# Shaping a nanobody against glycine cleavage system H protein

A surface that mixes oily side chains, charged groups and exposed backbone poses a chemical problem: a binder must displace water without leaving polar atoms short of partners. The site here is such a surface, on the lipoate-binding glycine cleavage system H protein from Lactobacillaceae.

Target sequence: MIDKPEVSASALWLTPLEQGIIRIGFADDGRELLGPVQKITWQVEQGRVHLGTPFLIVSGVNEELTLHFPFAGRIAQINEDLAAHPEWLNNRNDDLDWMVDLAIE

Starting nanobody (VHH) sequence: QWQLVESGGGLVQAGGSLRLSCTASGRTDEIIMMGWYRQTAGNEREWVAYIIMILGTFYADSVKGRFTISRDNAKNTVYLQMNSLKPEDTAVYYCAAASRFNVRDPPAEEIDSWGQGTPVTVSS

Backbone model:
Amino acid sequence: MIDKPEVSASALWLTPLEQGIIRIGFADDGRELLGPVQKITWQVEQGRVHLGTPFLIVSGVNEELTLHFPFAGRIAQINEDLAAHPEWLNNRNDDLDWMVDLAIE
Amino acid sequence: QWQLVESGGGLVQAGGSLRLSCTASGRTDEIIMMGWYRQTAGNEREWVAYIIMILGTFYADSVKGRFTISRDNAKNTVYLQMNSLKPEDTAVYYCAAASRFNVRDPPAEEIDSWGQGTPVTVSS
Repeated sequence: MIDKPEVSASALWLTPLEQGIIRIGFADDGRELLGPVQKITWQVEQGRVHLGTPFLIVSGVNEELTLHFPFAGRIAQINEDLAAHPEWLNNRNDDLDWMVDLAIE
Repeated sequence: QWQLVESGGGLVQAGGSLRLSCTASGRTDEIIMMGWYRQTAGNEREWVAYIIMILGTFYADSVKGRFTISRDNAKNTVYLQMNSLKPEDTAVYYCAAASRFNVRDPPAEEIDSWGQGTPVTVSS
């Protein structure tokens, strides 16, 4: 009997943007787990992604977390400045702690 | 903010059914989540079922298999079909909506708008 891995949406917040685009950002339960964020590593660039596709590795003082898409879509935009500013993920600020915008098909 | 208008509550015998509805008005294109919480006297509101746009439906273990949440996008309305009702389902049911939603274990504090509440009483 093989259990199918469940894709967790832990550490993510979602909000709708304009028509058909959902913004995915970093939530407080991720901050609590990781402690101060020190580094991020993108796992995606552009194109179509699937449920469970990894998109970002977030490395904090206490832990490292690989984030996966909670739904399929096409990458519309990433927060390209996060690699230079991983500390933006340390506090809730919707202008800074967003990670990826996904267009729903 | 949205205004949420609920209907459908009442008194029903155990084993019976009720259907709640909740219609949202306002900037409904900003809603990522709509759903239902319930509250008994002396307790905090607890989630029952919700729909997150794109992710689908979620149910508390205590209602799984008996309750069904659905959405009518054309009317900005969500429904809670409650079947096989039990006395422990007695509560005030609140419609809830949010524009930003932490997907894990949604505490009531993340809800942007609440309905006025719809009493449901299930008698033995």

Structures and binding changes alike come from a computational model's assessment of each variant's interface, not from measurement. Residues are numbered sequentially along each chain, not by an antibody scheme. Every swap is in the binder, and each trial is compared with the baseline, the best design so far.

## The CDR3 backbone and the neighboring loops

What happens when p.Phe101Val replaces an aromatic ring in CDR3? Predicted binding is stronger, and the swap is kept. Both residues form a backbone-to-backbone hydrogen bond with target Leu14, while binder Ile54 gains contact with target Ile22. Valine favors extended backbone, so it may support this strand-like pairing.

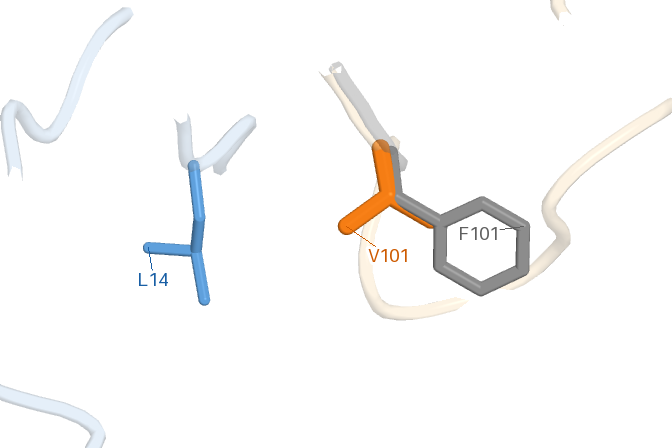
The p.Phe101Val swap beside target Leu14, with the old side chain gray, the new one orange and the target blue. In every panel, a dashed line is a polar contact in that particular model; the text goes by what most predictions agree on, which may be fewer bonds.

How does the binder fare with p.Leu55Trp in CDR2 and p.Arg104Phe in CDR3? It is predicted to bind far worse, so the baseline stays. Previously, Leu55 rests against target Leu14 and Pro70, and Arg104 has a backbone hydrogen bond to target Lys4. The variant cannot be placed reliably, so crowding by the rings is only a guess.

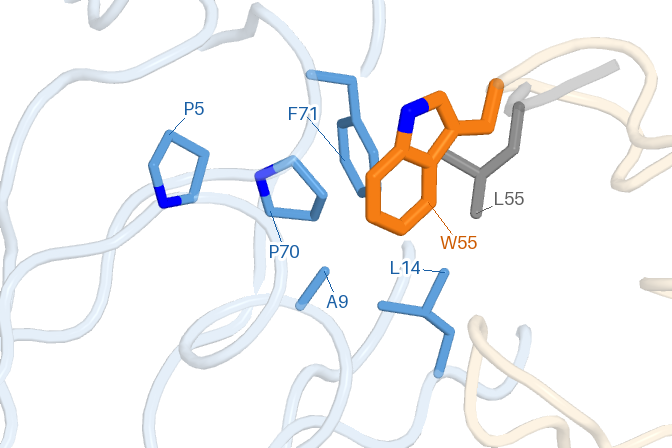
The p.Leu55Trp swap near target Leu14, Pro70 and Phe71.

What does p.Val101Asp do in CDR3? Predicted binding is far weaker, and valine stays. The baseline pairs with the backbone of target Leu14, but no dependable arrangement emerges for the variant. Aspartate is a poor strand former and costly to remove from water, and either property could explain the loss.

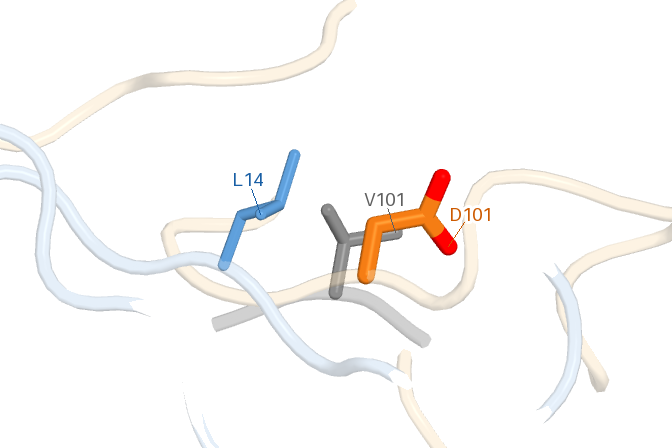
The p.Val101Asp swap beside target Leu14.

What follows from p.Tyr50His in CDR2 with p.Arg100Ala in CDR3? The pair is predicted to bind much worse and is dropped. In the baseline, Tyr50 has no consistent target contact, whereas Arg100 lies against target Trp13, Arg92 and Asp94, forming a salt bridge with the last. Alanine cannot replace that chemistry, but the variant's placement is uncertain and either swap may contribute.

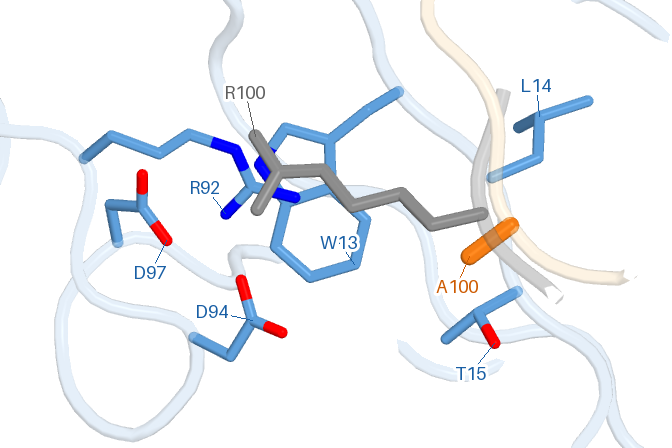
The p.Arg100Ala swap near target Trp13, Arg92 and Asp94.

And p.Ile32Val in CDR1 with p.Tyr50Asp in CDR2? Predicted binding is far weaker, leaving the baseline unchanged. Ile32 normally touches target Pro16, and the variant yields no trustworthy complex for comparison. A charge at position 50 might disturb the nanobody's own packing, though that swap is not isolated.

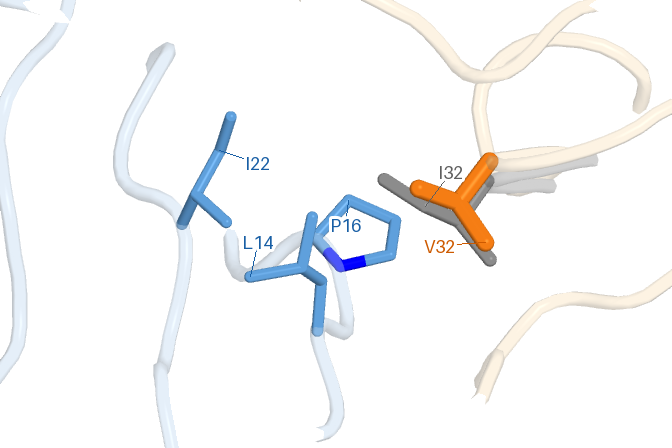
The p.Ile32Val swap near target Leu14, Pro16 and Ile22.

## CDR3 side chains and their partners

What comes of p.Glu30Leu in CDR1 with p.Val103Leu in CDR3? The design is predicted to bind better and becomes the baseline. Position 30 only grazes target Pro16 either way. Leu103 retains valine's contacts with target Ala9 and Leu14 and reaches Pro70, though backbone hydrogen bonds to Lys4 and Leu12 disappear.

Elsewhere, target Asp29 trades a hydrogen bond with binder Asn102 for a salt bridge with binder Arg104, and binder Leu55 leaves target Leu14 and Pro70. The longer side chain at 103 may fill this nonpolar patch better, but the gain belongs to the pair.

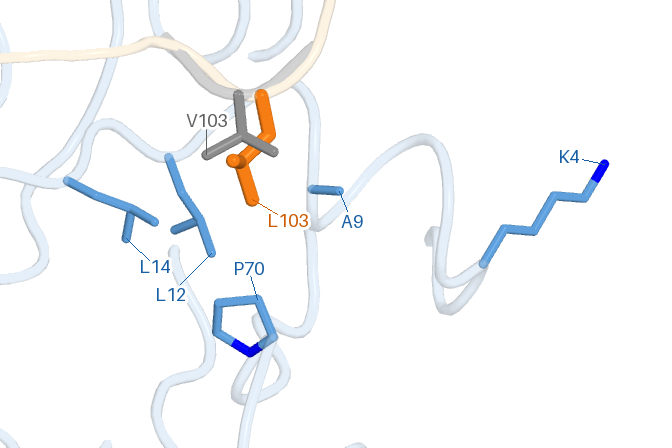
The p.Val103Leu swap among target Ala9, Leu12, Leu14 and Pro70.

How does CDR3 respond to p.Arg100Asp with p.Arg104Asn? Predicted binding is much weaker, and both arginines stay. Asp100 forms a salt bridge with target Arg92, but gives up Trp13 and faces a like charge in Asp94, arginine's former partner. Asn104 keeps contact with target Ser10 without the bridge to Asp29. Binder Glu110 also loses its bridge to target Arg92, so the new attraction appears too little compensation.

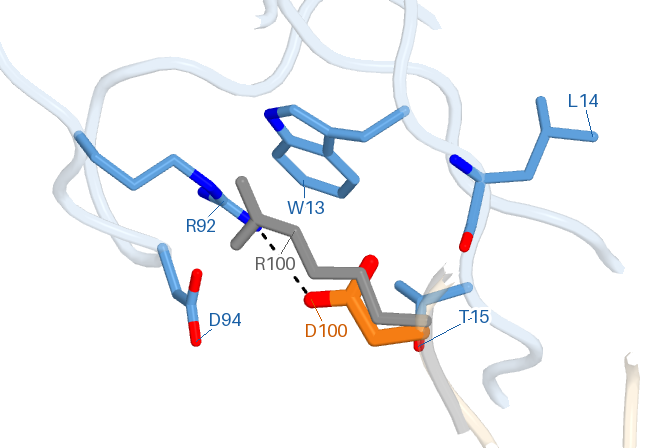
The p.Arg100Asp swap near target Trp13, Thr15, Arg92 and Asp94.

What is the effect of p.Leu55Gly with p.Arg104Gly? The variant is predicted to bind worse and is set aside. Leu55's contact with target Phe71 vanishes, as do Arg104's contacts with target Ser10 and Asp29, and binder Met53 leaves target Ile22. Glycine has no side chain to cover these surfaces, but this trial cannot show which loss matters.

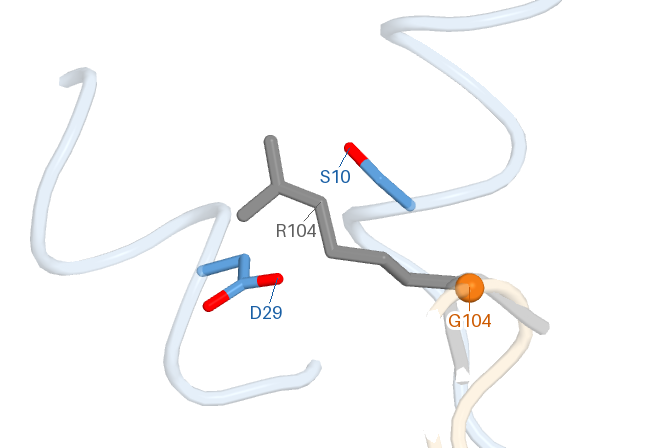
The p.Arg104Gly swap near target Ser10 and Asp29.

What about p.Ser99Thr with p.Arg100His, side by side in CDR3? Predicted binding is weaker, so neither is kept. Position 99 retains its backbone hydrogen bond to target Thr15. His100 still meets target Trp13 and hydrogen-bonds to Arg92, but lacks the salt bridge to Asp94, plausibly because histidine is shorter and mostly neutral. Binder Arg104 also loses its bridge to target Asp29.

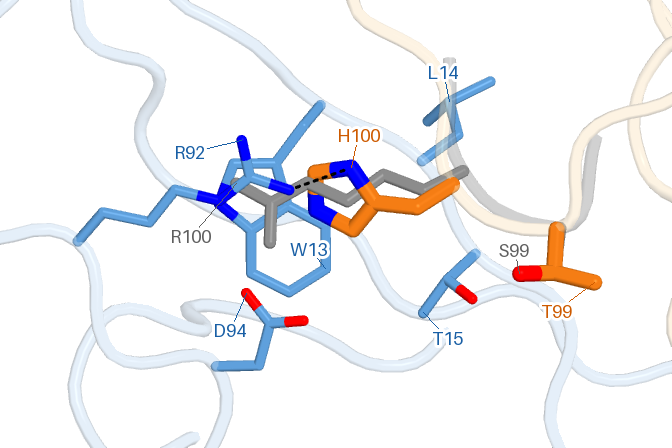
The p.Ser99Thr and p.Arg100His swaps near target Trp13, Thr15, Arg92 and Asp94.

## CDR2 and the nonpolar surface

Where does p.Met53Val in CDR2 lead when paired with p.Arg104Gly? Predicted binding is stronger, and both swaps carry forward. Val53 only brushes target Ile22, against which methionine sits snugly, while Gly104 skims target Ser10 and forfeits the bridge to Asp29. These thinner contacts do not explain the gain, though they suggest that this bridge is dispensable.

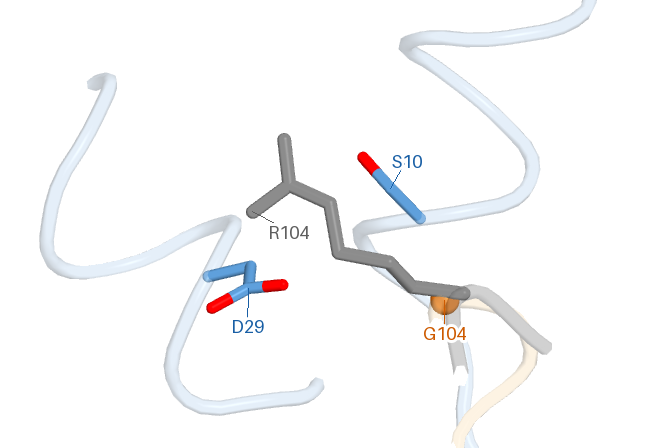
The p.Arg104Gly swap beside target Ser10 and Asp29.

What results from p.Leu55Gly with p.Gly104Phe? This design is predicted to bind far worse and is discarded. Position 55 loses target Phe71, and the new ring at 104 hardly engages target Ser10, just like glycine. Both trials with Gly55 lose ground, which suggests that leucine matters there, although neither tests it alone.

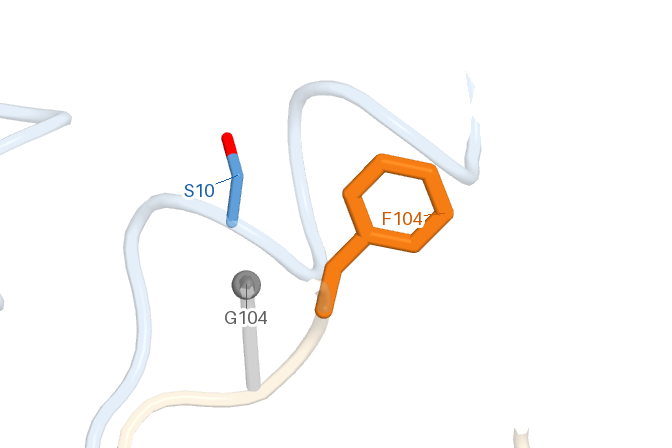
The p.Gly104Phe swap beside target Ser10.

How do p.Ile54Asp in CDR2 and p.Leu103Val in CDR3 play out? Predicted binding is far weaker, and the baseline holds. Ile54 nestles against target Ile22, Phe71 and Ile104, whereas aspartate scarcely reaches the latter two. Val103 loses target Pro70 and a backbone hydrogen bond with Leu12 that the baseline has regained. Charge beside an oily patch and shorter reach at 103 could both be costly.

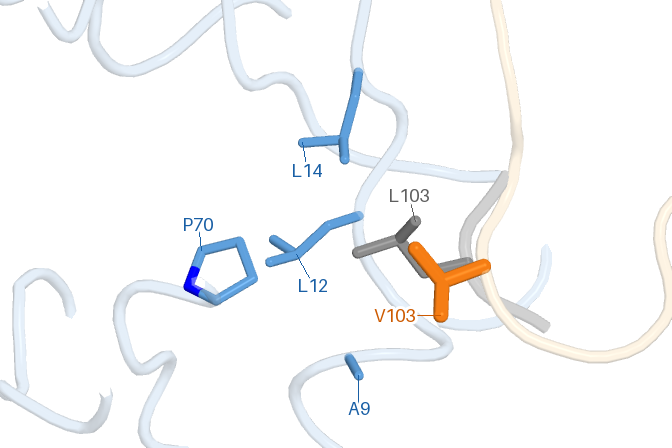
The p.Leu103Val swap among target Ala9, Leu12, Leu14 and Pro70.

What do p.Ile52Thr and p.Val53Ile do together in CDR2? The variant is predicted to bind worse, and neither is adopted. The more polar Thr52 loses a faint contact with target Leu14, and position 53 still only grazes target Ile22. Binder Arg100 stops resting on target Arg92, although binder Ile32 and Val101 gain contacts. These mixed changes offer no clear cause.

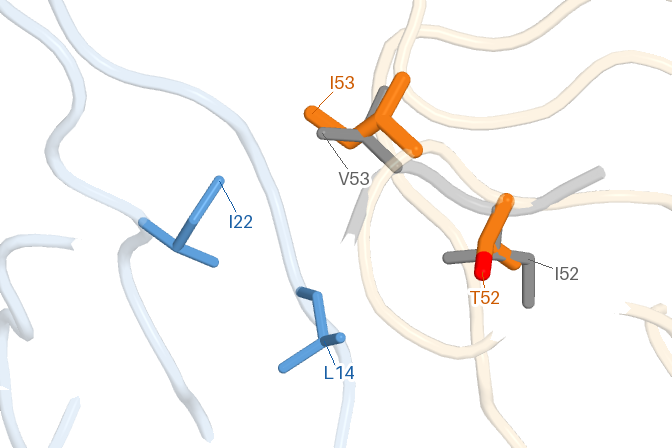
The p.Ile52Thr and p.Val53Ile swaps near target Leu14 and Ile22.

## CDR1 and the surrounding contacts

What happens with p.Ile32Ala in CDR1 and p.Asn102Asp in CDR3? The pair is predicted to bind better and joins the baseline. Ala32 keeps target Pro16 while releasing Leu14 and Ile22. Where Asn102 lightly touches target Leu12, Trp13 and Ala27, Asp102 forms a salt bridge with Arg92. Binder Leu30, Val53 and Leu103 gain packing against target Leu17, Ile22 and Leu12, respectively. Both charge pairing and a closer fit may contribute.

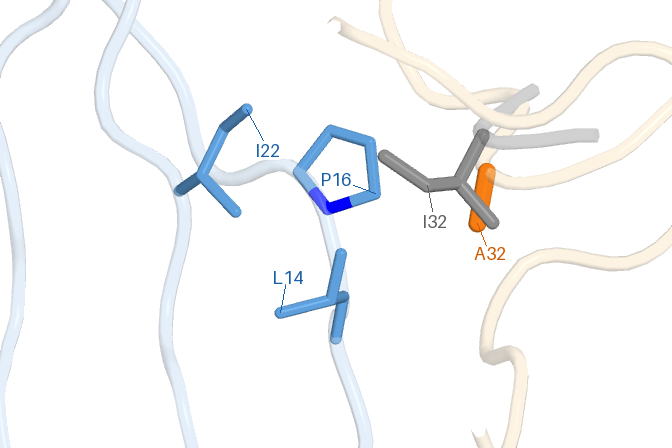
The p.Ile32Ala swap near target Leu14, Pro16 and Ile22.

How about p.Asp29Ser in CDR1 with p.Gly56Thr in CDR2? Predicted binding is essentially unchanged, so the baseline stays. Binder position 29 extends its glancing contact from target Pro16 to Leu17 and Glu18, and position 56 still has no lasting partner. Binder Ile54 leaves target Ile22 and takes over target Leu14 from binder Leu55, perhaps an even trade.

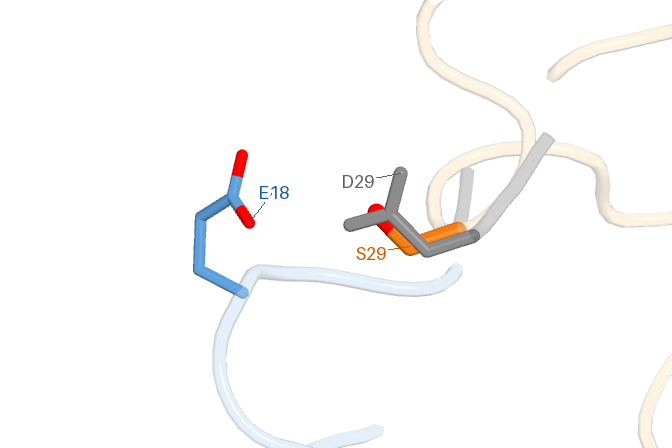
The p.Asp29Ser swap beside target Glu18.

What do p.Val53Leu and p.Leu55Arg bring to CDR2? Predicted binding is much weaker, and both are rejected. Leu53 adds target Phe71 to its Ile22 contact. Arg55 exchanges target Leu14 for Phe71, Ile104 and a hydrogen bond to the Glu105 backbone. However, the binder shifts, with its Ile54 losing target Ile22 and Phe71 and its Leu30 losing target Leu17. The larger side chains may displace more useful packing.

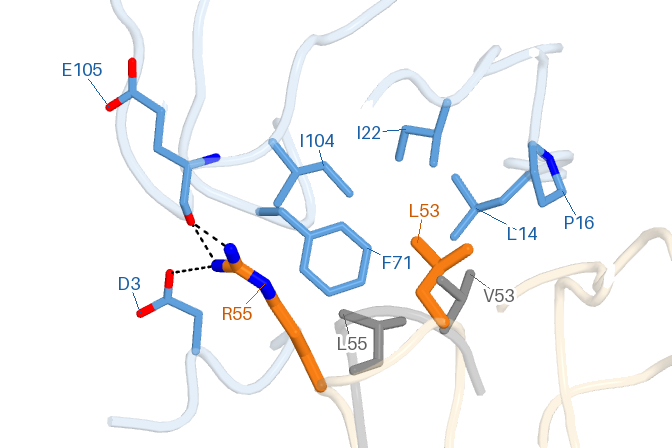
The p.Val53Leu and p.Leu55Arg swaps near target Leu14, Ile22, Phe71, Ile104 and Glu105.

What comes of p.Arg100Tyr with p.Asp102Val in CDR3? The design is predicted to bind worse, and the baseline stands. Tyr100 lies against target Trp13, Arg92 and Asp94, and Val102 meets target Ala27, but the salt bridges from both positions disappear. Packing alone seems a poor substitute for matched charges here.

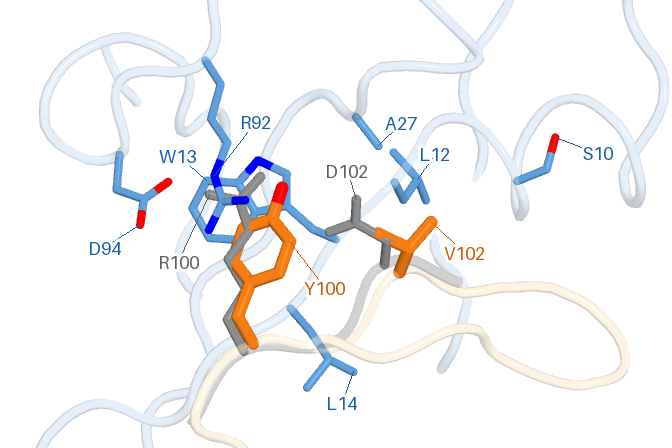
The p.Arg100Tyr and p.Asp102Val swaps near target Trp13, Ala27, Arg92 and Asp94.

## The whole interface

The best design carries p.Glu30Leu, p.Ile32Ala, p.Met53Val, p.Phe101Val, p.Asn102Asp, p.Val103Leu and p.Arg104Gly. It is predicted to bind far better than the starting nanobody, with a confidently modelled interface.

Its sequence: QWQLVESGGGLVQAGGSLRLSCTASGRTDLIAMMGWYRQTAGNEREWVAYIIVILGTFYADSVKGRFTISRDNAKNTVYLQMNSLKPEDTAVYYCAAASRVDLGDPPAEEIDSWGQGTPVTVSS

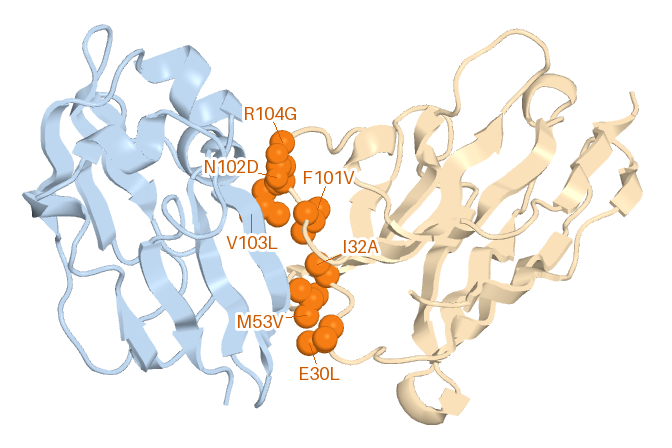
The whole final complex, with the target pale blue, the binder pale orange and side chains that differ from the start as orange spheres.

The predictions favor a CDR3 whose backbone at positions 99, 101 and 103 hydrogen-bonds to target Thr15, Leu14 and Leu12. Valine at 101 is the only preference tested alone, and the rest are inferred from paired swaps. Leucine at 103 reaches target Pro70. Among the charges, binder Arg100 covers target Trp13 and pairs with Asp94 despite nearby target arginines, while binder Asp102 and Glu110 pair with target Arg92.

Elsewhere, the predictions favor modest nonpolar side chains: binder Leu30 and Ala32 on target Leu17 and Pro16, and binder Val53, Ile54 and Leu55 across target Ile22, Phe71, Ile104 and Leu14. Glycine suffices at binder position 104. They disfavor designs that put aspartate at 54 or 101, replace Tyr50 or Arg100, add phenylalanine at 104, or exchange Leu55 for glycine, tryptophan or arginine.